The target was a Rieske domain-containing protein from Pseudonocardiaceae.

Target sequence: METTRWVATVPFADLARRRRLRVEVDGRPVALFLAGDRVVALDDVCIHKGRSLARGVLWQGRVVCPAHQWAFDPVTGRADGRDECQPVHDVRVVDGVIHVDALPRTQEEN

Starting minibinder sequence: NRQRRIHDEIKRRMERFMKEKGISGSFILELEGNRIRFEFFGMSESEKEETNEDMFDIMNDVIAEFEAQ

Predicted starting complex, target first:
């Protein structure tokens, strides 16, 4: 049974303007992206080489890491063509502020 | 097509950036569907690391501009 730990981060307007941001969530960096209308959140430290995903790019629905161009599905965290998953976090917008669940999602299905 | 226009604009800005900064070398950039691939040539590893960050900044700027159209 998992619990949640919602942490207020930054105004949605800041993400709408900048399209990608790095925030601190309980002392851990999390990358936020605006994919269409949807806020997605992944651990900022890329599992491949530890580079910042917020320094990458959102291209055609994929978050692309600046080291070696690994691409991740921002909803599931799955790396394209690989078995690895980047930790992803649930998000919600409350009163114009983005809240991030500090507890990353694990694989849900079996 | 739009993806080709995005590719060409990124390349043009990157070429201009390198010329203005006096960065020697060259690069390739490929955008295929949802994949991005690029490499730098003719520069040191420290220059590649710094230039890589600039490439991603340029990509983000161009993509955001095309998405706002």
């Amino acid at each position: 049974m998992e619990t949640t730990r919602w942490v207020a981060t930054v105004p949605f307007a800041d993400l709408a303007r900048r399209r990608r941001l790095r925030v601190e969530v309980d002392g851990r960096p999390v990358a936020l992206f605006l994919a269409g209308d949807r806020v997605v959140a992944l651990d900022d430290v890329c599992i491949h080489k530890g580079r910042s995903l917020a320094r990458g790019v959102l291209w055609q629905g994929r978050v692309v890491c600046p080291a070696h161009q690994w691409a991740f599905d921002p909803v599931t965290g799955r790396a394209d063509g690989r078995d690895e998953c980047q930790p992803v976090h649930d998000v919600r917008v409350v009163d114009g502020v983005i809240h991030v669940d500090a507890l990353p999602r694990t694989q849900e299905e079996n | 097509n739009r993806q080709r226009r995005i590719h060409d604009e990124i390349k043009r800005r990157m070429e201009r950036f390198m010329k203005e900064k006096g960065i020697s070398g060259s690069f390739i950039l490929e955008l295929e569907g949802n994949r991005i691939r690029f490499e730098f040539f003719g520069m040191s590893e420290s220059e590649k690391e710094e230039t890589n960050e600039d490439m991603f900044d340029i990509m983000n700027d161009v993509i955001a501009e095309f998405e706002a159209q």

All structures and binding effects described here were computed, and none was measured experimentally.

The first trial made the binder replacements N60->L and I63->L, and predicted binding was weaker. In the binder's second helix, N60 had hydrogen bonded to the target's R20 and the backbone of G56. Leucine's side chain cannot form such bonds, and it kept only the contact with the target's V57. L63 lay against the target's W59 as isoleucine had, so the lost polar contacts were the likelier cause.

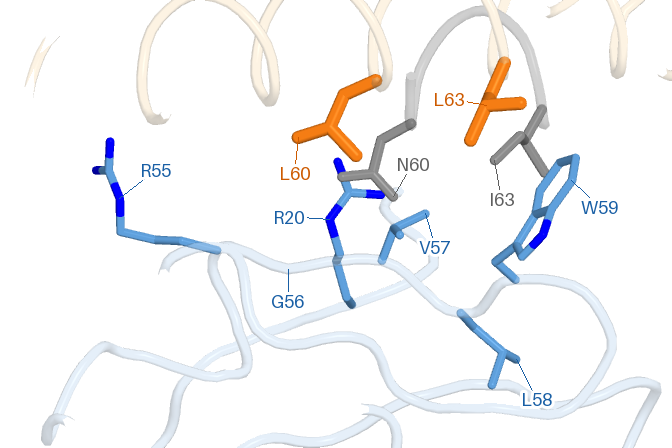
N60->L and I63->L near the target's R20, G56, V57 and W59, with old side chains gray, new ones orange and target residues blue. These views use one predicted model apiece and draw its polar contacts as dashes; a bond that most other predictions lack is treated as absent in the text.

Trial 2 applied Q3->H and E53->Y to the starting design, and the variant ranked higher. H3, in the first helix, still touched the target's W59 and added a hydrogen bond to its Q60. In the second helix, Y53 traded a salt bridge with the target's R55 for packing against R55 and P66, surfaces that suit a flat ring. The binder's D57 gained a salt bridge to the target's R20, while N60 shifted its hydrogen bonding to the backbone of the target's R18. Both replacements were carried forward.

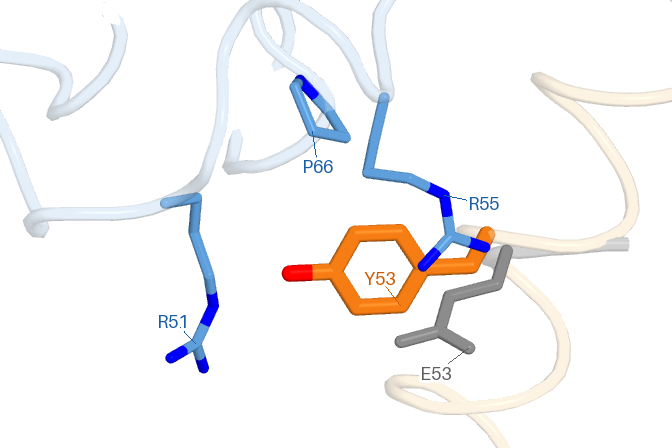
E53->Y with the target's R51, R55 and P66.

With F56->I and I63->T in trial 3, predicted affinity fell sharply. The smaller I56 still met the target's G56, V57 and P66 but no longer reached V64 or C65. T63, shorter and more polar than isoleucine, only grazed the target's W59, and the binder's D57 lost its salt bridges. Thinning both hydrophobic contacts together may have loosened the second helix.

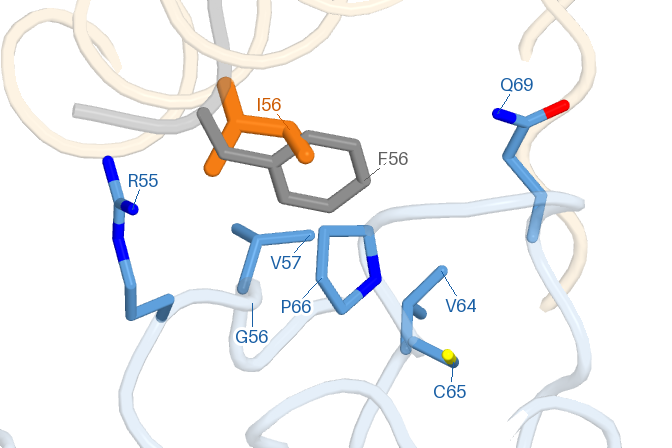
F56->I beside the target's G56, V57, V64, C65 and P66.

Trial 4, Y53->Q with N60->F, was predicted to be neutral. Q53 gave up contact with the target's P66 but hydrogen bonded to R51 and the backbone of R55. F60 lost the bond to the target's R18 backbone and rested against R19 and R20. Gains and losses may have cancelled, and neither replacement was kept.

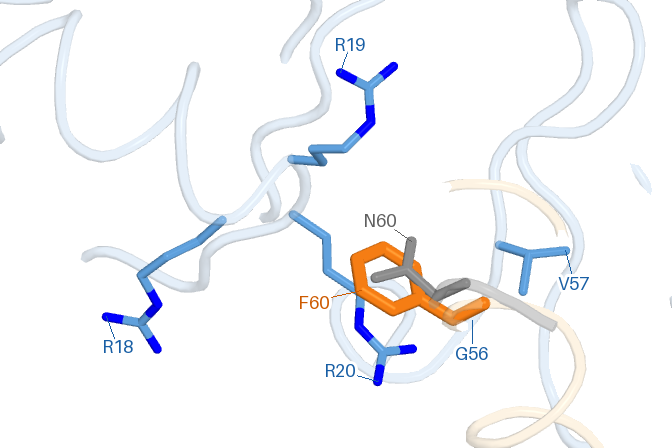
N60->F near the target's R18, R19 and R20.

F56->K and M59->W, in trial 5, were predicted to be strongly deleterious. The variant could not be placed reliably on the target, so its contacts were unknown. Lysine would bring a charge to the nonpolar patch around the target's V57 and P66, and tryptophan would add bulk where methionine had only brushed V57. Either could have been responsible.

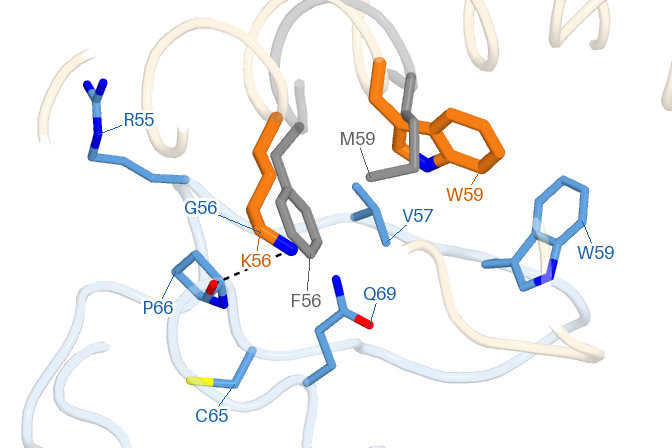
F56->K and M59->W with the target's V57, W59 and P66.

Trial 6 introduced I6->N and N60->H, and predicted binding was stronger. N6, in the first helix, touched the target's W59 as isoleucine had. H60 kept the hydrogen bond to the target's R18 backbone and lay against R19 as well as R20, plausibly because histidine combines a polar group with a flat ring. The binder's E49 and Y53 also gained contact with the target's R51, and F38 formed a backbone hydrogen bond with its Q69. This became the best design so far.

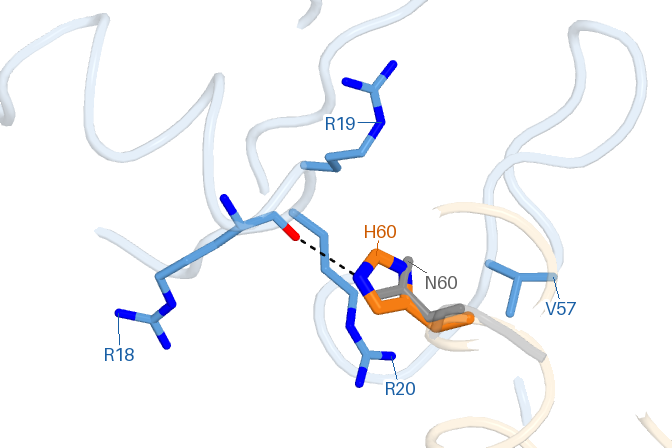
N60->H beside the target's R18, R19 and R20.

Predicted affinity fell in trial 7, which paired F38->M with T51->V. Position 38, on the binder's second strand, kept its backbone bond to the target's Q69, and position 51 had no lasting target contact in either form. The binder's E49 lost touch with the target's R51, but the contacts offered little further explanation.

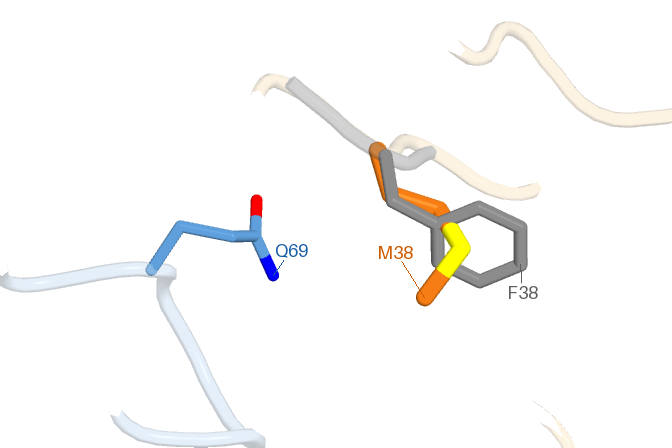
F38->M next to the target's Q69.

Trial 8 combined N6->I with N52->Q and ranked about level with the best design so far. The restored isoleucine still met the target's W59. Q52, in the second helix, reproduced asparagine's hydrogen bonds to the target's backbone at P66 and A67, suggesting that either amide could serve. The pair was not adopted.

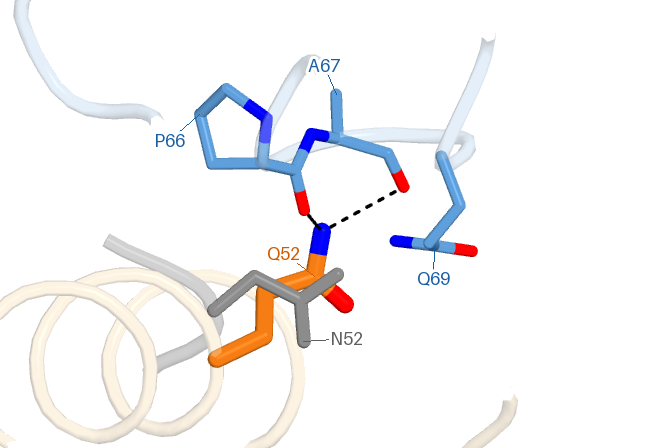
N52->Q with the target's P66, A67 and Q69.

S24->K and F38->M, in trial 9, were expected to reduce affinity. Loop position 24 made no persistent target contact, and M38 again held the backbone bond to the target's Q69. The binder's H3 and N6 slipped off the target's W59. Two setbacks sharing F38->M hinted that the ring mattered, perhaps by supporting the binder's fold, although this replacement was not tested alone.

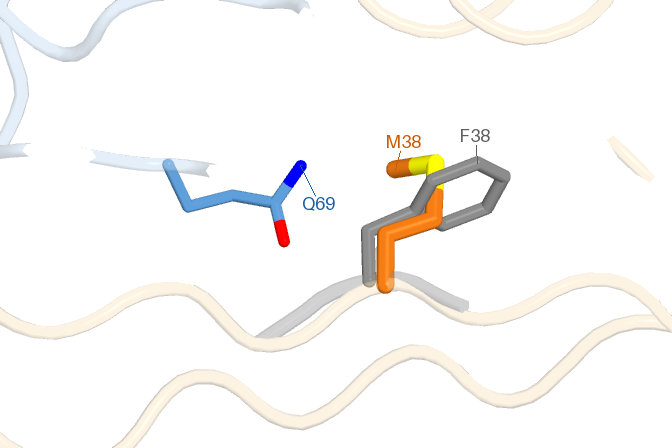
F38->M beside the target's Q69.

In trial 10, R35->V and F56->I raised predicted affinity. Position 35, on the second strand, only skimmed the target's W59 before and after, but valine favors strands and removed a positive charge from a binder facing an arginine-rich site. I56 retained the target's G56, V57 and P66 while giving up Q69, which the binder's F38 now contacted. The binder's L31 reached the target's Q60, although H3 and N6 left the interface. Both replacements were carried forward. Since I56 had also appeared in trial 3, that loss probably reflected I63->T or the combination.

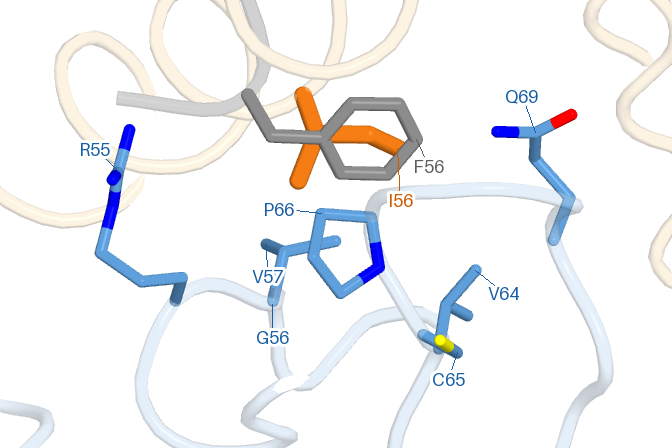
F56->I among the target's G56, V57, P66 and Q69.

The variant in trial 11, I36->T with F38->L, ranked far lower. No dependable binding arrangement emerged. I36 had bridged the target's W59, V64 and Q69, and F38 had leaned on Q69, so shrinking both probably stripped too much nonpolar surface from the second strand.

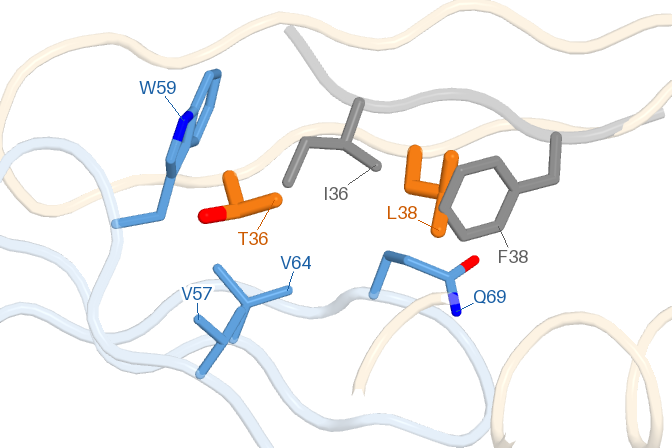
I36->T and F38->L, overlaid on the earlier design's pose, with the target's W59, V64 and Q69.

Trial 12 tested H60->E and I63->E, and predicted binding was much weaker. E60 formed a salt bridge with the target's R19 but lost the R18 backbone bond and the V57 contact. E63 put a carboxylate against the target's W59 ring, where a hydrocarbon side chain had been. Matching the target's positive charge apparently did not make up for these changes.

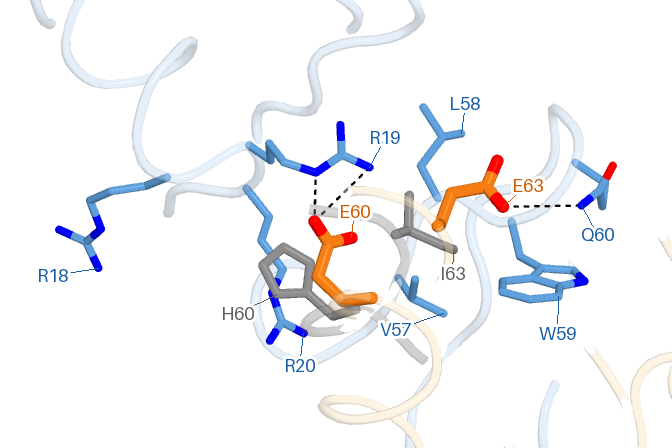
H60->E and I63->E near the target's R18, R19, R20 and W59.

For L29->F and E30->I in trial 13, the expected loss of affinity was large. On the first strand, L29 had rested against the target's W59 and E30 had just touched it, whereas neither new residue held a target contact. The binder's L31 and N34 also lost the target's Q60, suggesting that the adjoining loop had shifted.

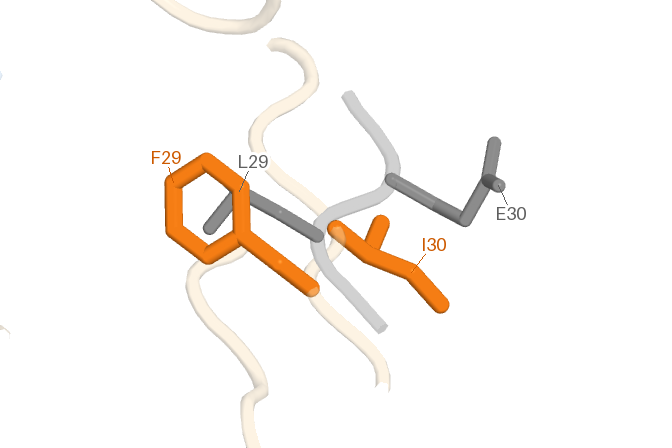
L29->F and E30->I, with the old binder overlaid on the new pose and no target residue close enough to draw.

Trial 14, F17->L with V35->R, was predicted to be highly deleterious. Position 17, in the first helix, had no stable target contact, and position 35 remained marginal to the target's W59. Direct contacts therefore explained little. A smaller residue at 17 might have weakened the binder's core, and restoring arginine may have undone a benefit from trial 10.

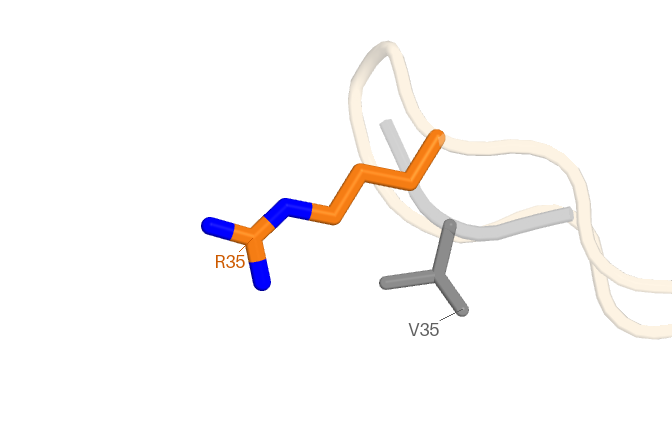
V35->R, with no target residue near enough to be shown.

Predicted affinity dropped steeply with L31->I and D57->I in trial 15. The modelled placement was too uncertain to assign contacts. L31 had fitted against the target's W59 and Q60 from a loop, where isoleucine's different branching might fit poorly. D57 had formed salt bridges with the target's R20 and R55, which isoleucine cannot do.

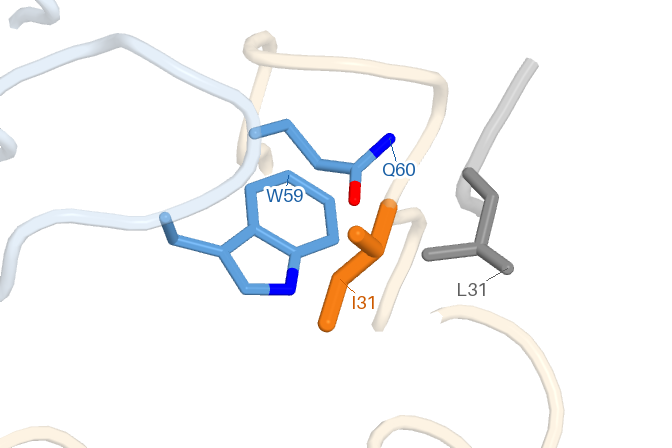
L31->I, overlaid on the earlier design's pose, with the target's W59 and Q60.

Trial 16 brought N34->V and M59->V, and ranked much lower. V34 touched the target's Q60 and R62, and V59 kept methionine's contacts with the target's V57 and W59, but the binder's L31 lost both W59 and Q60. Valine is often poorly suited to tight turns and helices, so backbone strain was a possible cause.

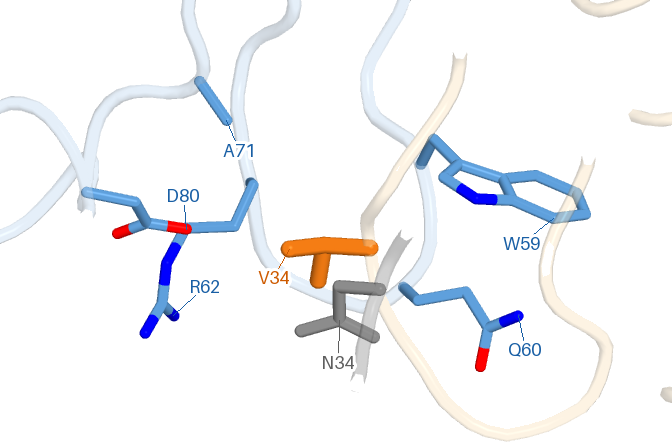
N34->V near the target's W59, Q60 and R62.

A64->K and E67->H, in trial 17, were expected to reduce affinity greatly. Both new residues, near the end of the second helix, lay against the target's R19, but the salt bridge from E67 was gone. Removing a negative charge and adding a positive one beside this arginine was probably unfavorable.

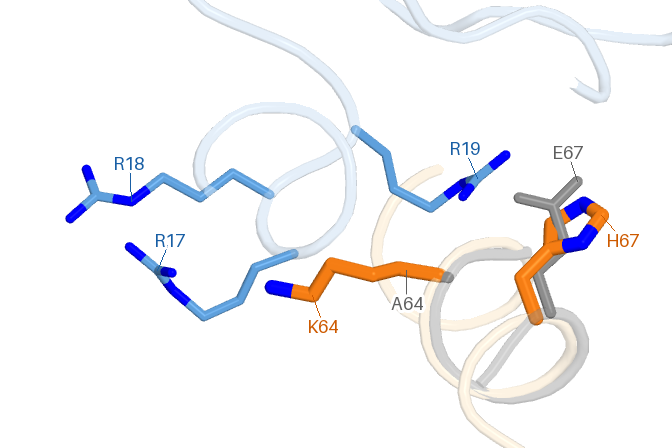
A64->K and E67->H with the target's R17, R18 and R19.

With E30->D and A64->N in trial 18, predicted binding was far weaker. No trustworthy pose was obtained. E30 had only brushed the target's W59, and A64 its R19, so lost contacts hardly explained the result. Aspartate is less suited to strands and asparagine to helices, which may have disturbed the fold.

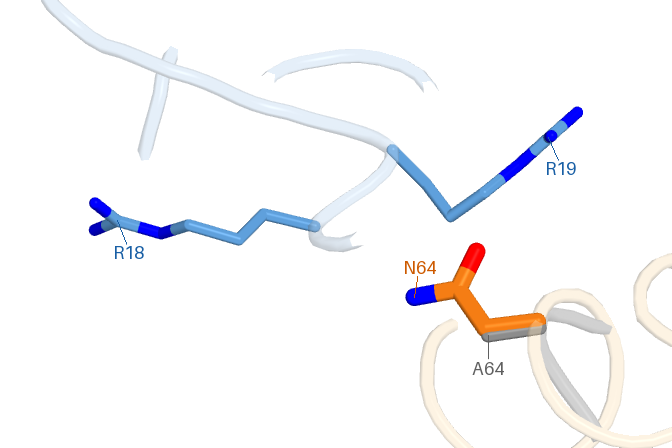
A64->N, overlaid on the earlier design's pose, near the target's R18 and R19.

The best design overall came from trial 10 and carried Q3->H, I6->N, R35->V, E53->Y, F56->I and N60->H. It ranked far higher than the start, with a confidently predicted interface.

Final sequence: NRHRRNHDEIKRRMERFMKEKGISGSFILELEGNVIRFEFFGMSESEKEETNYDMIDIMHDVIAEFEAQ

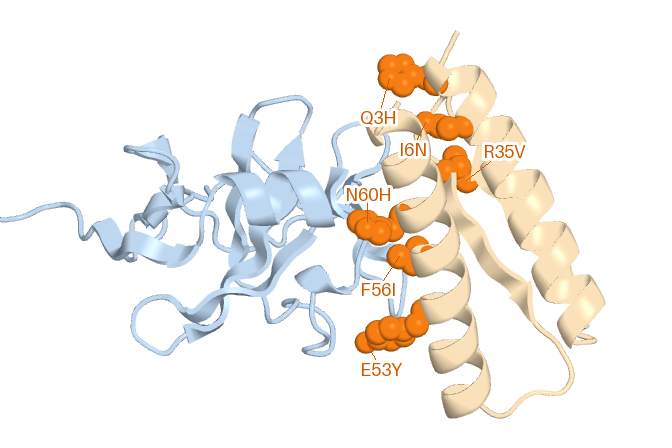
The final complex, with the target pale blue, the binder pale orange and side chains that differ from the start as orange spheres.

The predictions favored a binder that surrounded the target's W59 with hydrophobic side chains, supplied by L29, L31, I36, M59 and I63. They also favored phenylalanine at binder position 38, beside the target's Q69, and a nonpolar residue at 56, over the target's V57 and P66. An amide at 52 could bond to the target's backbone at A67, while tyrosine at 53 covered R55 and P66. The target's arginines were best met by acidic residues at binder positions 49, 57 and 67, facing R51, R20 with R55, and R19 respectively, and by histidine at 60, which combined packing with a bond to the R18 backbone.

Because replacements came in pairs, individual effects remained inferences. The predictions nonetheless argued against polar or charged residues at binder positions 36 and 63, positive charge at 56 or near the target's arginines, and replacements that might strain the binder's strands, loop or helices.